# Minibinder edits against a putative bacterial endonuclease

The target was a putative endonuclease from bacteria.

Target sequence: MRQRQPAVYIMASKRNGTLYTGVTSNLPRRVWQHREGAGGFSERYDCRLLVWFEMHGTMELAIVREKQIKAGSRAKKLKLIETENPLWRDLWPDIIDGAE

Starting binder sequence: QSDAELFEIFVKALVESFSDIGVKVSLEDMKILLQTAVDRAIEAGHSEEDAISFAYPLGNEVVDILKDSPDKNLSFEELSKLFSETLDFFLANQ

Modelled complex:
Amino acid sequence: MRQRQPAVYIMASKRNGTLYTGVTSNLPRRVWQHREGAGGFSERYDCRLLVWFEMHGTMELAIVREKQIKAGSRAKKLKLIETENPLWRDLWPDIIDGAE
Amino acid sequence: QSDAELFEIFVKALVESFSDIGVKVSLEDMKILLQTAVDRAIEAGHSEEDAISFAYPLGNEVVDILKDSPDKNLSFEELSKLFSETLDFFLANQ
Repeated sequence: MRQRQPAVYIMASKRNGTLYTGVTSNLPRRVWQHREGAGGFSERYDCRLLVWFEMHGTMELAIVREKQIKAGSRAKKLKLIETENPLWRDLWPDIIDGAE
Repeated sequence: QSDAELFEIFVKALVESFSDIGVKVSLEDMKILLQTAVDRAIEAGHSEEDAISFAYPLGNEVVDILKDSPDKNLSFEELSKLFSETLDFFLANQ
């Protein structure tokens, strides 16, 4: 059974707060790590809210997209978020099955 | 994408990311750095799948540290130390 789900995502510390862009092959598990504070030693892991994500068919495509987003301005990242998630909802419940 | 294919994708992508910030790392050295990190994560109790999933974020964390560094001519030992320290932080969180 394949469990790879290539995705690019943006975490935030709060509405219009610090942003972290990442890519993963297992979005629920990676976001869970961010939420539990199990990040790197950088301050980007203070970002515990999943505010945007985009699924991709392969990790190659996801990595290309992630590099594009990281190279872009903060304003571009904010536009990605607000187009689909104008209220900056935590999207964690949307990506997990059986989270109750 | 198998775990082996994913690992190799991460190796290539990270070599490019390091090159983009002016740090040259061979494919073979990157493979050793990431495999060492994967092995340590497994020894710490993580599944192989989880350990491999951490490899790309780990490497990007090191890229972010080095991005603004004035010295981009690091030895393999210096890179290995930085990867190891970054991994220690990752593993310290439960």

All structures here were computer models, and all binding outcomes were predicted from them rather than measured.

## Binder helices 3 and 4

E61F in binder helix 3, compared with the starting design, produced equivalent predicted binding. Neither version could be placed reliably on the target, so there were no contacts from which to interpret the swap of an acid for an aromatic ring. The starting design remained the parent, the design on which the next edit was made.

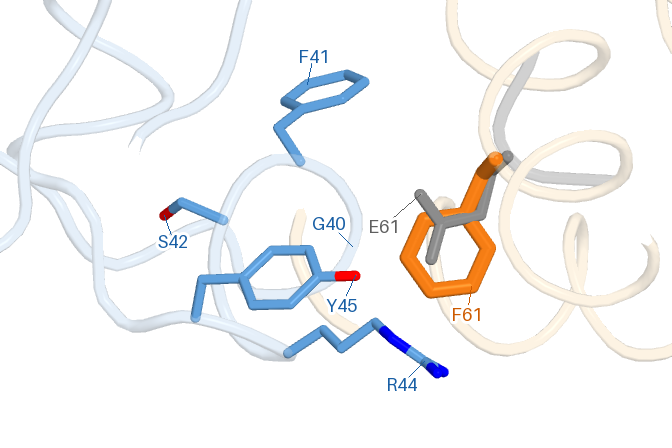
E61F near target G40, F41, S42, R44 and Y45, with the old side chain gray, the new one orange and target residues blue. The close-ups each come from a single predicted structure, whose polar contacts are dashed; the description keeps to bonds found in a majority of the models.

For binding to the target, F89K in helix 4 was predicted to be beneficial. The binder now took up a defined position, although K89 itself made no consistent contact with the target. The benefit was presumably indirect, perhaps because lysine suited this spot on the binder better than a hydrophobic ring. This candidate became the parent.

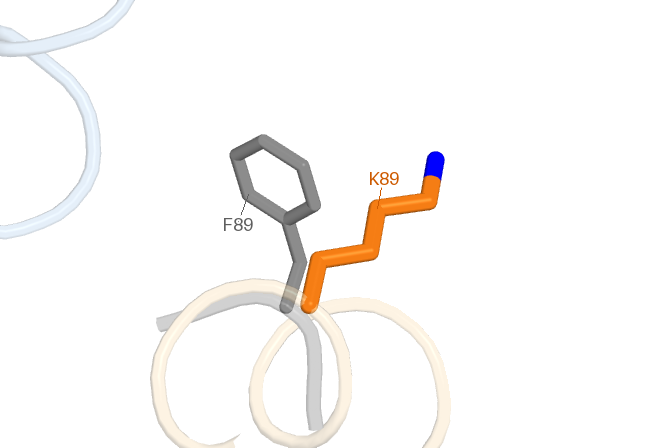
F89K, with the old binder overlaid on the new pose and no target residue near enough to draw.

As for F90A, also in helix 4, the binder was expected to bind about as well as before. F90 had rested against target G40 and F41, and the much smaller alanine still reached F41. The ring therefore seemed dispensable, but the edit was not kept.

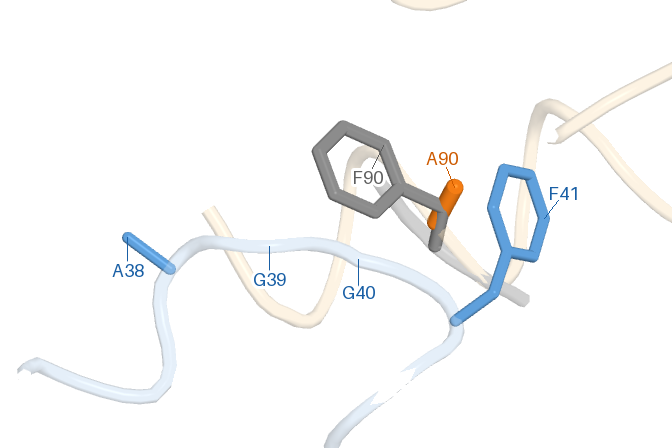
F90A beside target A38, G39, G40 and F41.

## Helix 3 and the target's arginines

D50Q in helix 3 produced looser predicted binding than the parent. D50 had formed a salt bridge with target R29, and with neutral glutamine in its place the binder had no dependable placement. This suggested that the charge pair helped to position the helix.

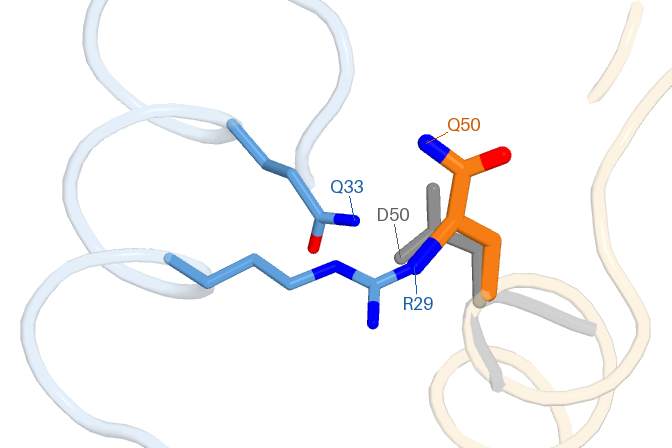
D50Q with target R29 and Q33.

The neighboring edit E49N was detrimental to modeled binding. E49 had made a salt bridge with target R4, whereas the shorter, uncharged asparagine only grazed that arginine. Binder P57 also lost its packing against target F41, so the effect may have spread along the helix.

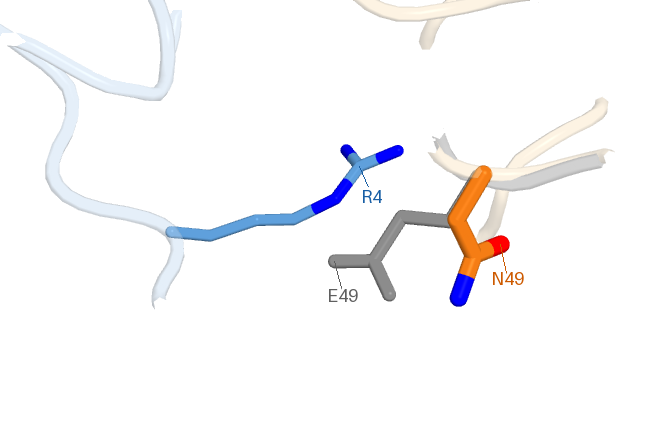
E49N and target R4, with the old binder overlaid on the new pose.

## Around target M59, F41 and R29

With L6A in helix 1, the binder was predicted to bind worse. L6 had lain against target S25 and M59, while alanine made only glancing contact with M59. A methyl group was probably too small to cover the surface that leucine had covered.

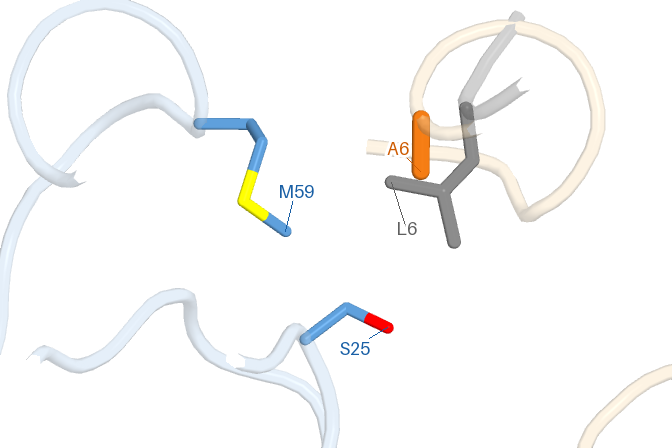
L6A with target S25 and M59.

L58Y in helix 3, compared with the parent, gave looser computed binding. L58 had packed against target F41, but the tyrosine found no lasting partner on the target, perhaps because it was too bulky for the same space. Elsewhere, binder L6 gained packing with target R4, binder S53 a hydrogen bond to R4, and binder Q94 a hydrogen bond to target Q33. These additions evidently did not compensate.

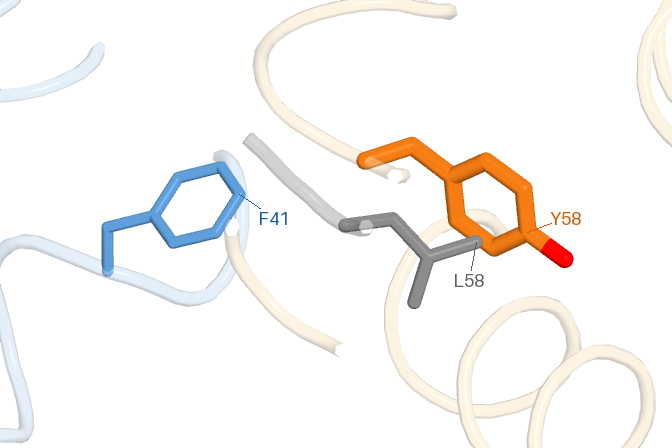
L58Y beside target F41.

For target binding, L6Q was predicted to be detrimental. Where leucine had packed against target S25 and M59, the glutamine candidate gave no trustworthy arrangement of the complex. Glutamine is close to leucine in size but polar, which suggested that the position needed hydrophobic character as well as bulk.

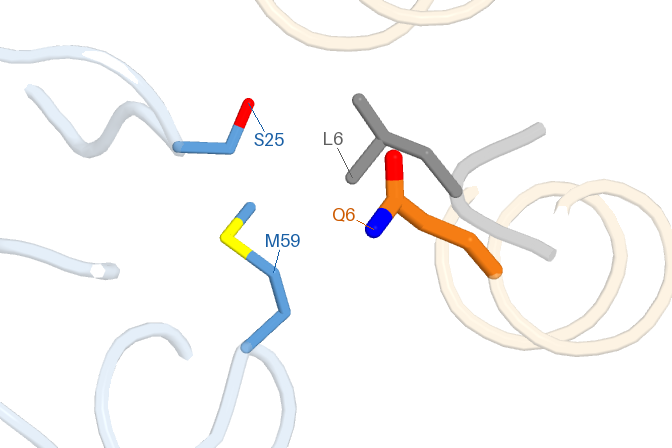
L6Q with target S25 and M59.

As for D50E, the binder ended up binding worse in the prediction. Glutamate kept the negative charge, yet the salt bridge with target R29 disappeared and no stable contact replaced it. Binder P57 also came away from target F41. Charge alone was apparently insufficient, and the extra methylene may have put the carboxylate out of register.

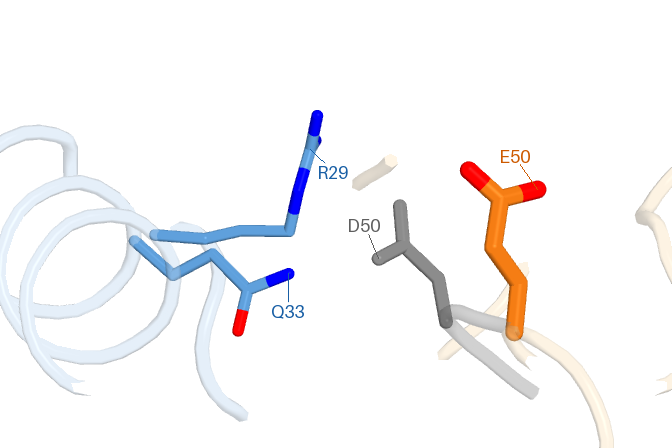
D50E with target R29 and Q33.

L6R produced looser modeled binding than the parent. Arginine only brushed target S25 and gave up the packing against target M59. Together with the alanine and glutamine results, this pointed to a preference for a sizeable nonpolar side chain beside the methionine. The parent still carried F89K alone.

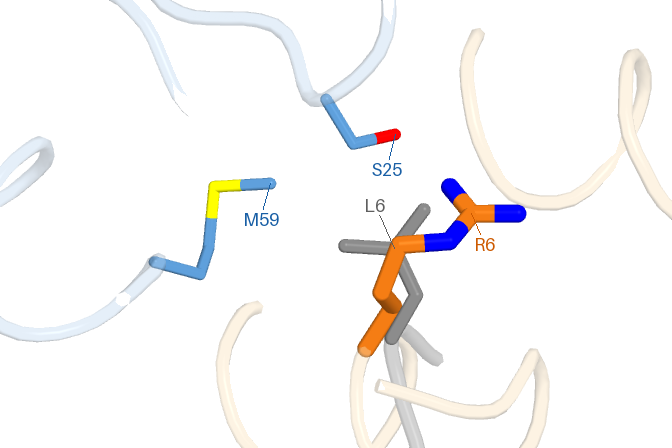
L6R with target S25 and M59.

## The target loops at S25 and G39

For binding to the target, S53E in helix 3 was computed to be beneficial. The serine had scarcely reached target Q33. Glutamate formed hydrogen bonds with target T24 and S25, including the S25 backbone. Its longer side chain probably carried a good acceptor to a cluster of hydroxyl and backbone donors that serine could not reach. S53E joined F89K in the parent.

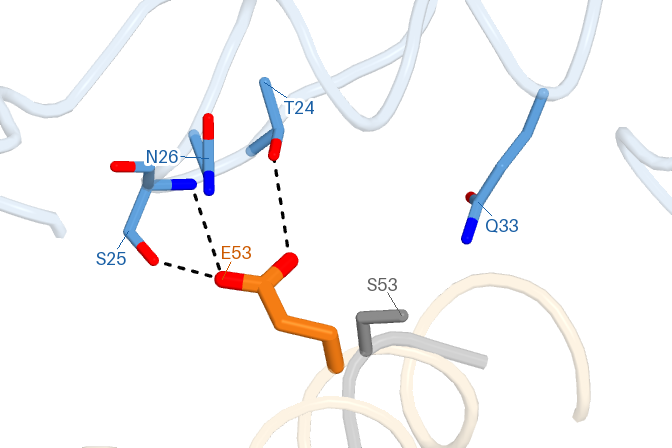
S53E with target T24, S25, N26 and Q33.

With F90H, the binder was predicted to bind about as well as before. Histidine kept the packing against target F41, though not G40, and added a hydrogen bond to the backbone of target S42. Meanwhile, binder L58 and T86 lost contact with F41. The gains and losses may have cancelled, and the parent retained F90.

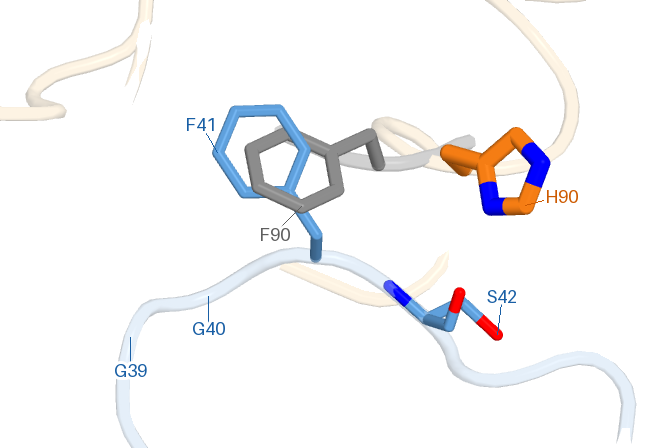
F90H beside target G39, G40, F41 and S42.

A41Y in binder helix 2, compared with the parent, produced tighter predicted binding. Alanine had made no persistent contact, whereas tyrosine reached the backbone of target G39 with a hydrogen bond. Glycine has no side chain to shield its backbone, which likely made this loop accessible. Binder F54 also gained packing against target A38, and binder E53 gained a salt bridge and a backbone hydrogen bond with target R30, although binder T86 left target F41. Better seating of helix 3 may thus have contributed. A41Y was carried forward with F89K and S53E.

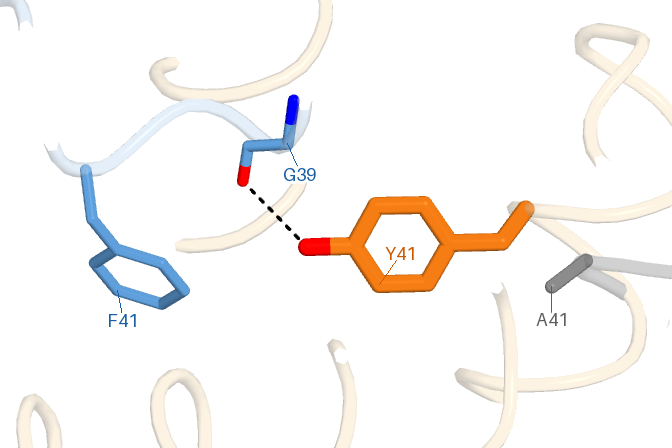
Binder edit A41Y with target G39 and F41.

For modeled binding, E53Y was strongly detrimental. Tyrosine packed against target T24, S25 and M59 and still hydrogen bonded to S25 and its backbone. However, it lacked glutamate's hydrogen bond to T24, along with the salt bridge and backbone hydrogen bond to target R30. Added packing was apparently a poor substitute for a carboxylate at this polar site.

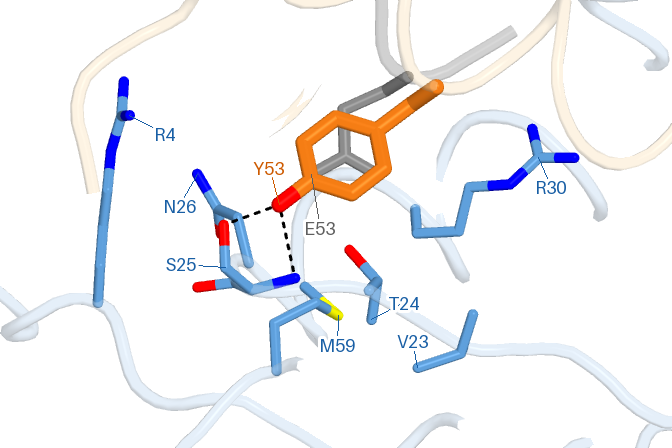
E53Y among target R4, V23, T24, S25, N26, R30 and M59.

## Helix 1 along target M59 to K67

As for I9Y in helix 1, the binder was expected to bind far worse. I9 had sat against target M59 and E60, while tyrosine lay against E60 and I63. Binder Y56 gained packing with target I63, but other helix 3 contacts were lost: the D50 hydrogen bond to target Q33, the E53 backbone hydrogen bond to target R30, and F54 packing with target A38. The larger ring may have shifted the whole binder.

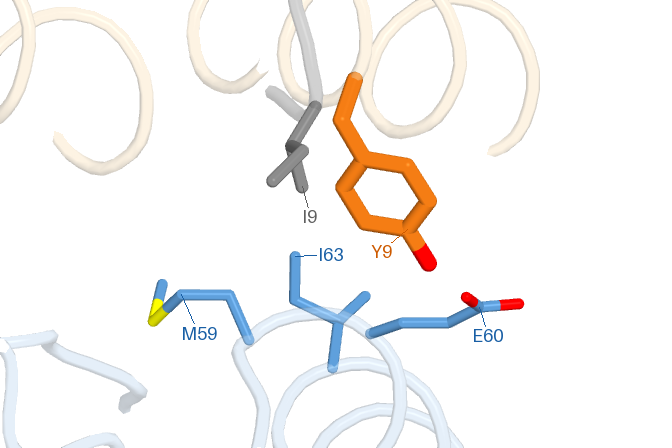
I9Y with target M59, E60 and I63.

A13D produced much looser computed binding than the parent. A13 had nestled against target I63 and made a backbone hydrogen bond to target K67. Aspartate traded these for a salt bridge with K67, while binder E16 lost its own bridge to that lysine. Binder F54 also parted from target A38, and binder Y56 lost its hydrogen bond to target E66. The new acid probably competed for an existing partner while placing charge against a hydrophobic surface.

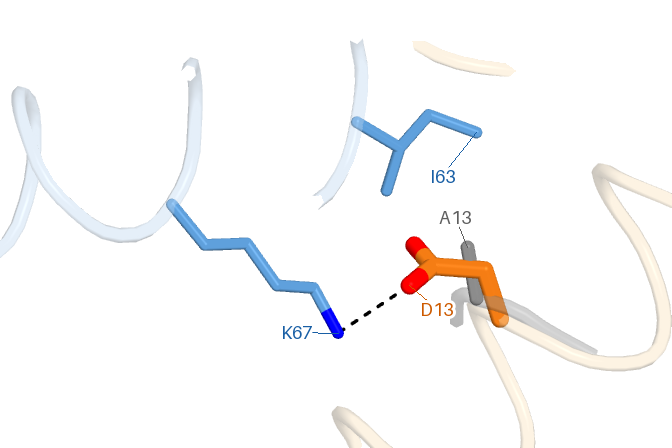
A13D with target I63 and K67.

## Helix 3 across target R29, R30 and F41

For binding to the target, P57A was predicted to be highly detrimental. Proline had packed against target F41, whereas alanine only skimmed target R30. Binder E53 lost its salt bridge and backbone hydrogen bond with R30, and binder I9 lost target M59. New packing of binder E53 with target T24 and binder T86 with F41 did not make up the difference. Alanine usually suits a helix better, but here proline's ring, or the helix shape it imposed, seemed to fit the target.

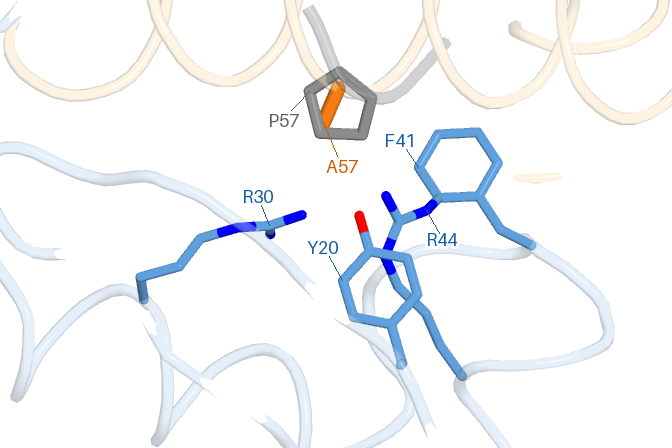
P57A with target Y20, R30, F41 and R44.

With D50Y, the binder ended up with far worse predicted binding. Tyrosine kept the hydrogen bond to target Q33 but could not form the salt bridge to target R29. Binder E49 and E53 paired with R29 instead, and E53 gained packing against target S25, while binder I9 and F54 lost target M59 and A38, respectively. As with glutamine and glutamate, the result suggested that this position needed both the charge and the short reach of aspartate.

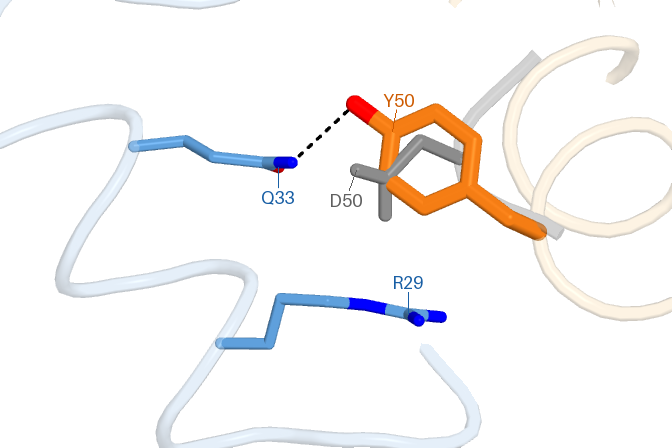
D50Y with target R29 and Q33.

## Helix 1 at target K67

S17Y, compared with the parent, produced much looser modeled binding. Serine had hydrogen bonded to target K67, whereas tyrosine leaned on that lysine and bonded to target E66. Binder D20 gained a salt bridge with K67, but the backbone hydrogen bond from binder A13 and the salt bridge from binder E16 both disappeared. The ring likely displaced the lysine from its polar partners, and the edit was not kept.

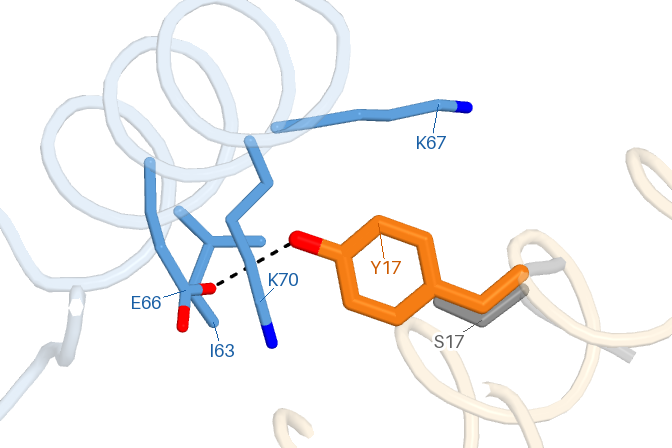
S17Y with target I63, E66, K67 and K70.

## The whole interface

The best design carried A41Y, S53E and F89K. It was predicted to bind far better than the starting design, and its interface was modeled with confidence.

Final binder sequence: QSDAELFEIFVKALVESFSDIGVKVSLEDMKILLQTAVDRYIEAGHSEEDAIEFAYPLGNEVVDILKDSPDKNLSFEELSKLFSETLDKFLANQ

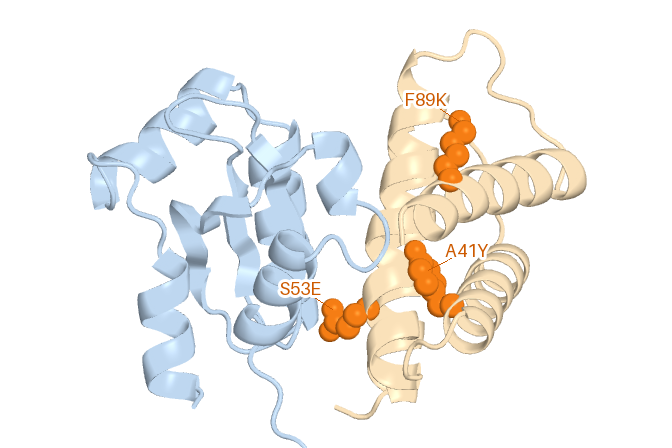
The final complex, with the target pale blue, the binder pale orange and side chains that differ from the start as orange spheres.

On binder helix 3, the predictions favored acids of the appropriate length facing the target's arginines: E49 for R2 and R4, D50 for R29 and nearby Q33, and E53 for R30 as well as T24 and S25. They also favored P57 against target F41, and leucine over tyrosine at binder position 58. Binder F54 covered target Q33, A38 and G39, and binder Y56 met target V23 and E66, though neither was varied. Binder E61 paired with target R44, but was edited only before the complex had a reliable arrangement.

On helix 1, the models preferred nonpolar side chains of closely matched size along target M59 and I63: leucine at 6, isoleucine at 9 and alanine at 13, alongside the unedited F10. Target K67 was best served by a small polar S17 next to binder E16. Elsewhere on the binder, the predictions favored tyrosine at 41, reaching the target G39 backbone, and lysine over phenylalanine at 89, away from direct contact. Position 90 tolerated alanine or histidine.

The predictions argued against neutralizing the acids at binder positions 49, 50 and 53, lengthening D50, replacing P57 with alanine, shrinking L6, or putting polar or charged groups at 6 and 13. They also disfavored tyrosine at 9, 17, 50, 53 and 58. That ring improved predicted binding only at position 41, where the old side chain had no steady contact to lose.